User: A tyrosine sits on a strand of my target, a CYTH domain-containing protein. How does my 68-residue minibinder meet the surface around it?

Target: MAIEIERKFLVADDRWRAGVVERQQIRQGYLQRGGPDGPTVRVRSTGSRGWITVKGRGGLARSEFEYPIPAEDAAHMLATLCRRPLIEKVRHVVPHAGLSWCIDVFGGHLAGLVLAEVELREIGQAVALPPWAGTEVTGDLRFHNSALVLAGGVPVPQGAGEAHPAGRSFPDGRADGHPDSQTP

Starting binder: QSERDRRRRRIQELRERIRDLIRMIAEAAERAEGGDEADERLIERLFAELIEAIKEYQDEQRRLRAMQ

Predicted structure:
């Protein structure tokens, strides 16, 4: 059984865009609204590929089984079986300091959320943080995909007192390229 | 030739079973939102069946490729 070790961050700005080497549209959905520890079935599609992920009951260390399935089956399940709303995002791959970062720019009901993730080989591995990395949200369950699908909007880290006011949007470099906008 | 055809048919049967299991899980999950314990137990059984069906599907695909 492989253990996935990752760290997750909001972004401080959009400088990561200059380093993108790959991007991929992702749609994913869940068959059920499980509790935080309940079992889940997730369907994910990139259009050309599909996967099912089955997660057992439990917390952060629960068992996970991921299987490729035909792309047309994934599309059908997303259209007819998964609970609405779906998670919609574009995943960007950005190399930095010998590691590949994945920066997910969310759309739909989560528009405005940008999450950066890096997968590590071992627990405690030192990570040279890119200058665009913002607040770390590793372990904040509100930023897990299963919680995001049920959220009424983009979660706020650390409660009402902002630790990083630019973490969701940037004064000069909004993702949609509208330079004089003061709001989302 | 006929062995490859039997394996292709088995793979298609497993694909259909996986789709049916997912549909049944989705339907049971909607009912279980009302707190029905019997639907929750059904979901757990269907999860186990789904995992096994997916494993068999992948194994059959791997075996079909090995016949080339």

Expert: That tyrosine, Y67, meets the binder's second helix, as do the target's V41 and V54. The first helix covers the target's hydrophobic L31, M77 and L81 and reaches its acidic E72 and D73. All structures and binding effects here are computational predictions, not measurements.

User: What do E33K and L50F do to target engagement?

Expert: Probably weaken it. Binder E33 forms a salt bridge with target R83, which lysine may repel, while L50 only grazes target V41 and V54. The variant has no reliable placement, and neither substitution can be singled out.

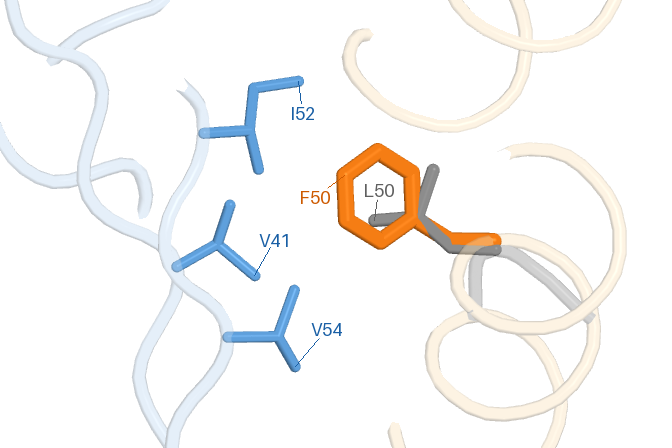
L50F overlaid on the parent pose near target V41, I52 and V54, with the old side chain gray, the new one orange and target residues blue. The close-ups each come from a single predicted structure, whose polar contacts are dashed; the description keeps to bonds found in a majority of the models.

User: I22V with A29K: good idea or bad idea for binding?

Expert: Bad idea; predicted binding drops. Binder I22 rests against target L31, I52, M77 and L81, and A29 against Q32. A long lysine may fit poorly there, but the variant's position is too uncertain to tell.

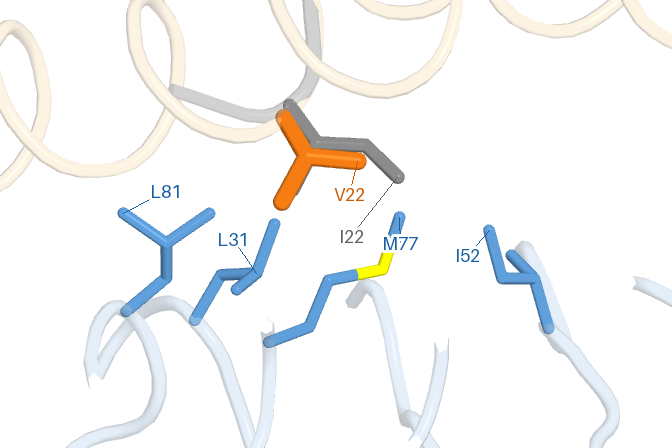
I22V overlaid on the parent pose, with target L31, I52, M77 and L81.

User: Say we introduce R15K and A29M. Gain, loss or no real change?

Expert: A predicted loss, with no dependable pose. Binder R15 lies against target P70 and forms salt bridges with E72 and D73. Lysine may not replace arginine's broad charged group, or methionine may crowd target Q32.

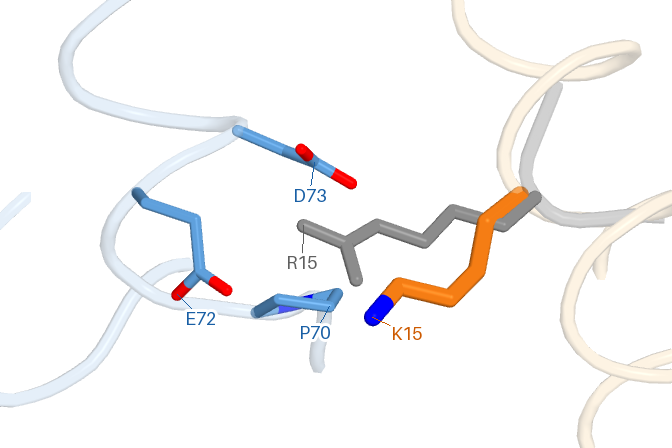
R15K overlaid on the parent pose, with target P70, E72 and D73.

User: Should I expect E44K and I54M to leave binding intact?

Expert: Expect a change for the worse. Binder E44 pairs with target R57, and I54 leans on Y67. Charge repulsion or methionine's flexibility could be responsible, though the new contacts are unresolved.

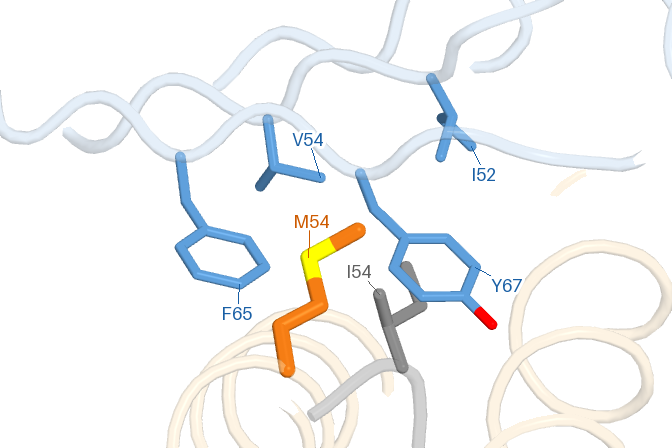
I54M beside target I52, V54, F65 and Y67.

User: Predict the consequence of A29G alone.

Expert: Probably little change in engagement. Without its methyl group, this first-helix position only brushes target Q32, while binder A26 picks up target L31, perhaps compensating. The starting design remains the parent sequence, the best so far and the basis of the next round.

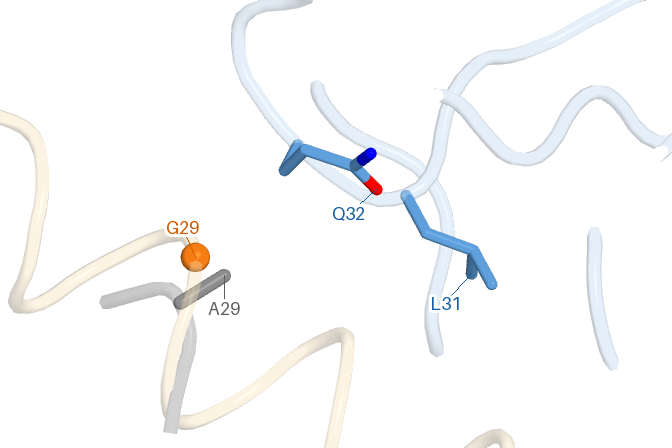
A29G beside target L31 and Q32.

User: Is I25E with I51L a good idea?

Expert: No, modelled binding falls. Binder I25 touches target L31, and I51 touches V54 and F65. A charge beside leucine is plausibly costly, but without a clear pose, the altered branching at 51 is also a suspect.

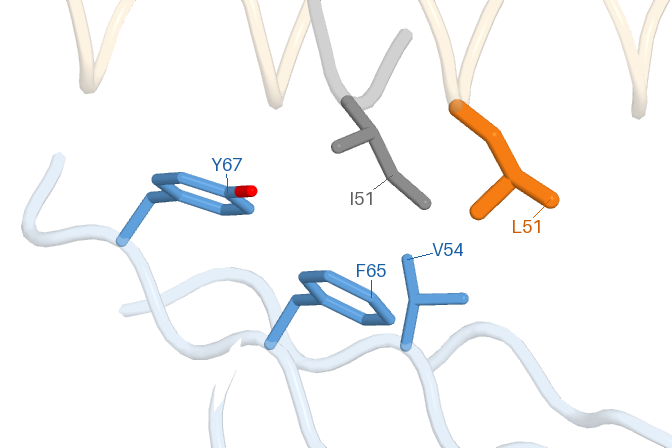
I51L beside target V54, F65 and Y67.

User: Suppose we make I51V and I54D. Gain or loss?

Expert: A computed loss, and the binder cannot be placed with confidence. These second-helix isoleucines cover target V54, F65 and Y67. Valine offers less surface, and charged aspartate probably suits that nonpolar patch poorly.

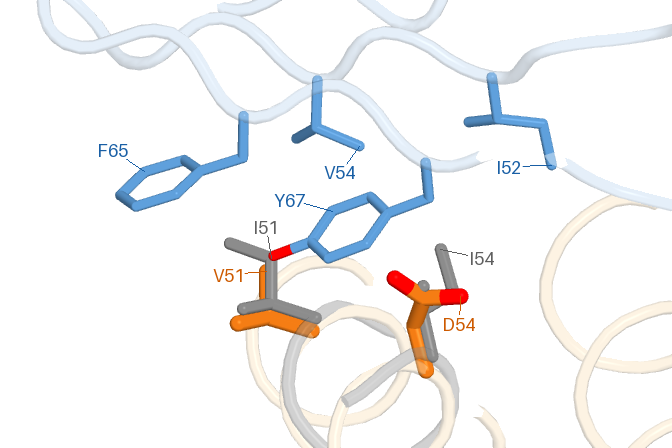
I51V and I54D overlaid on the parent pose, with target I52, V54, F65 and Y67.

User: Would E33K with L50I preserve binding or change it?

Expert: Change it for the worse, the prediction says, leaving no trustworthy pose. Both rounds with E33K reverse the charge facing target R83, which suggests a shared cause. However, both also alter binder L50 near target V41 and V54.

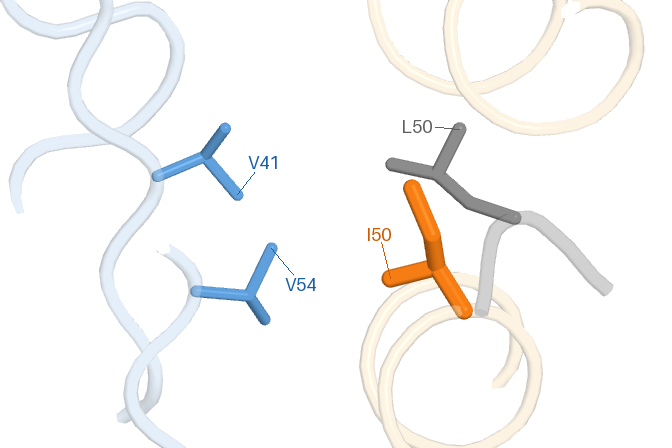
L50I beside target V41 and V54.

User: What follows for engagement from F47K and Q58Y?

Expert: Probably weaker engagement. Binder F47 spreads across target Q32, P39, T40, V41 and V54, while Q58 meets Y67. Burying lysine in that largely nonpolar patch may be the cost, though no convincing arrangement emerges.

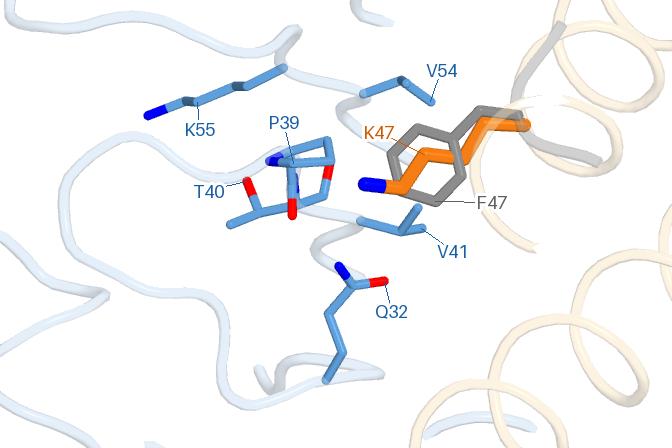
F47K overlaid on the parent pose, with target Q32, P39, T40, V41 and V54.

User: E44G plus F47L: good or bad for binding?

Expert: Good; predicted affinity rises. Binder G44 gives up the salt bridge to target R57 and makes no lasting contact, while L47 keeps just V41 and V54 of phenylalanine's partners. Those reduced contacts do not explain the gain. Both substitutions enter the parent sequence.

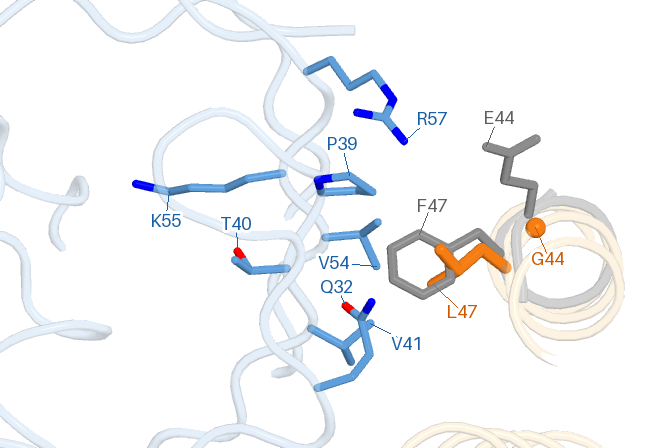
F47L and E44G beside target Q32, P39, V41, V54 and R57.

User: Say we build in R19L and I54L. Gain, loss or neither?

Expert: A large predicted gain. On the first helix, position 19 trades a salt bridge with target D73 for packing against H76 and M77. On the second, L54 keeps target Y67 and also reaches I52. Better hydrophobic coverage is a likely reason, though neither substitution is tested alone. Both carry forward.

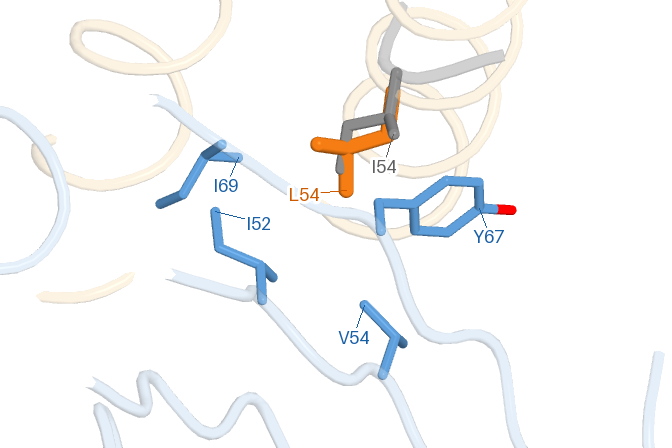
I54L beside target I52, V54, Y67 and I69.

User: Should binding stay intact with L50Y?

Expert: No, expect it to become far weaker. In the current parent sequence, L50 sits against target V41, but with tyrosine there is no credible pose. The larger ring and its hydroxyl probably fit this nonpolar spot badly.

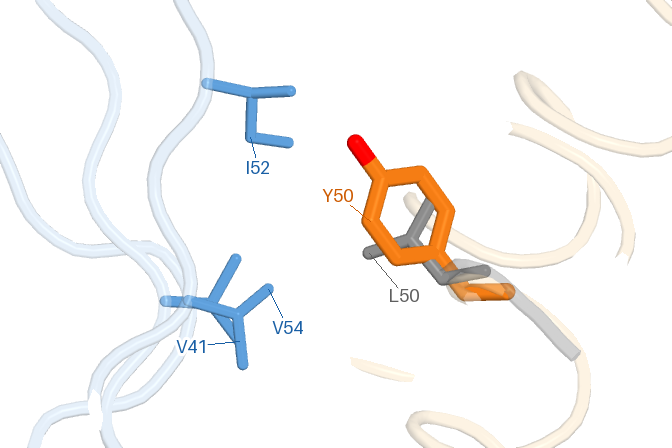
L50Y beside target V41, I52 and V54.

User: How does K55E in the binder affect engagement?

Expert: Probably no real change. Glutamate lies against target Y67 as lysine does, and adds a hydrogen bond to it. Charge seems to matter little here, and the parent sequence keeps K55.

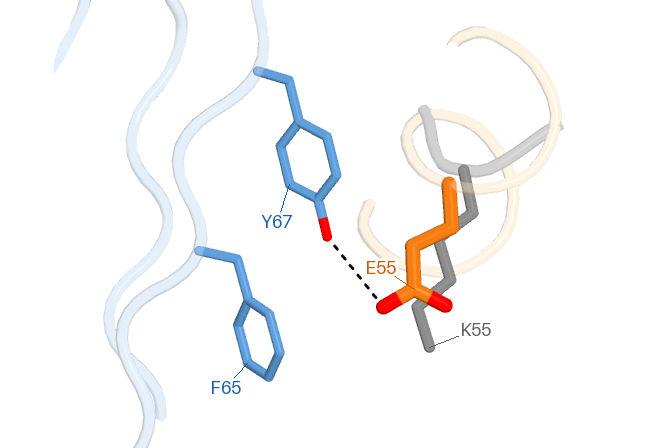
K55E beside target F65 and Y67.

User: Are L50M and L54Y a good idea together?

Expert: A bad one; predicted binding drops sharply. Binder M50 loses target V41 and only skims V54. Y54 keeps target Y67, swaps I52 for I69 and hydrogen-bonds to the P68 backbone. Binder E33 and L47 gain some packing, but R15, L19 and I25 lose their hold on target P70, M77 and L31, respectively. The pair may be displacing the first helix.

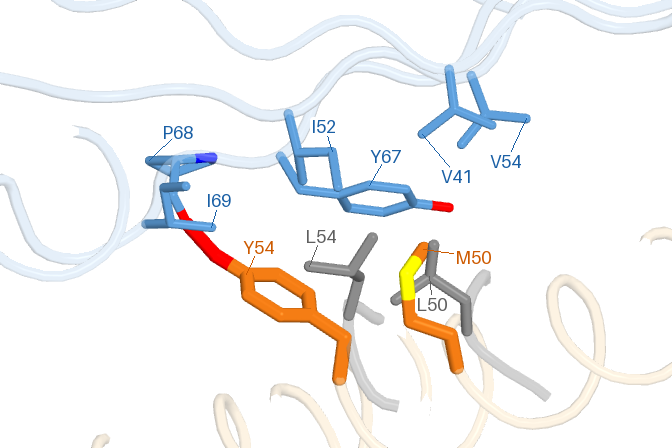
L54Y and L50M beside target V41, I52, V54, Y67, P68 and I69.

User: Suppose we engineer in I22A. Gain, loss or no real change?

Expert: A predicted gain. Alanine retains target M77 but gives up L31, I52 and L81. Meanwhile, binder A26 gains contact with target L81, I43 with Q32, and L47 with V41. The smaller side chain may let both helices settle more snugly. I22A joins the parent sequence.

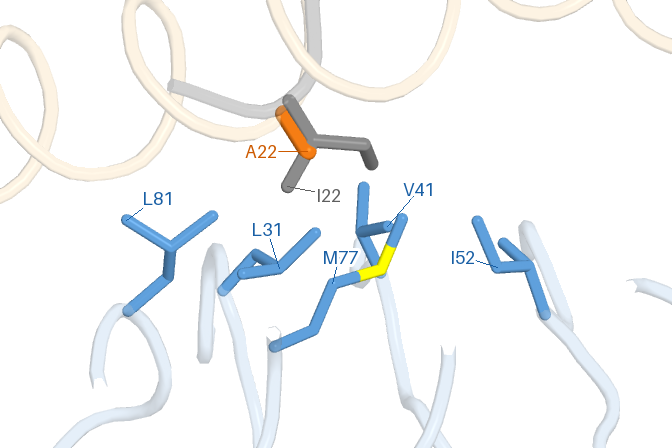
I22A beside target L31, V41, I52, M77 and L81.

User: Do R15M and K55Q leave binding intact or change it?

Expert: They are predicted to change it much for the worse, with no reliable placement. Methionine cannot form binder R15's salt bridges to target E72 and D73. That seems the likelier cause, since binder position 55, beside target Y67, tolerates glutamate, but this round does not isolate it.

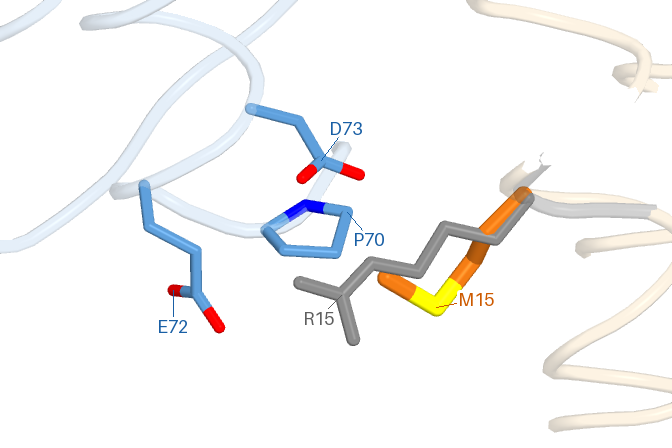
R15M overlaid on the parent pose, with target P70, E72 and D73.

User: Which design comes out best, and what does this target want from a binder?

Expert: The best carries R19L, I22A, E44G, F47L and I54L. Its interface is confidently modelled, and its predicted binding is far better than the starting design's.

Final binder: QSERDRRRRRIQELRERILDLARMIAEAAERAEGGDEADERLIGRLLAELIEALKEYQDEQRRLRAMQ

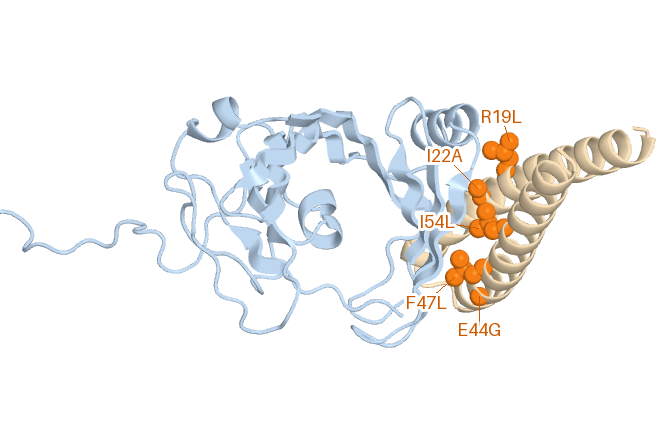
The final complex, with the target pale blue, the binder pale orange and side chains that differ from the start as orange spheres.

The predictions favor a compact hydrophobic face flanked by complementary charges. On the binder's first helix, that means arginine at 15 for target E72 and D73, leucine at 19 and a small alanine at 22 against M77, and glutamate at 33 for target R33 and R83. On the second, they favor aliphatic side chains: L47 against target P39 and V41, leucine nearby at 50, I51 against target V54, and L54 against target I52 and Y67. Binder position 29 tolerates glycine, 55 accepts either charge, and the salt bridge from 44 appears dispensable.

The clearest thing to avoid is tyrosine at binder position 50. With less certainty, because the substitutions come in pairs, the predictions also disfavor replacing R15, lysine at 33 or 44, long side chains at 29, tyrosine at 54, and charges at the hydrophobic positions 25, 47 and 54.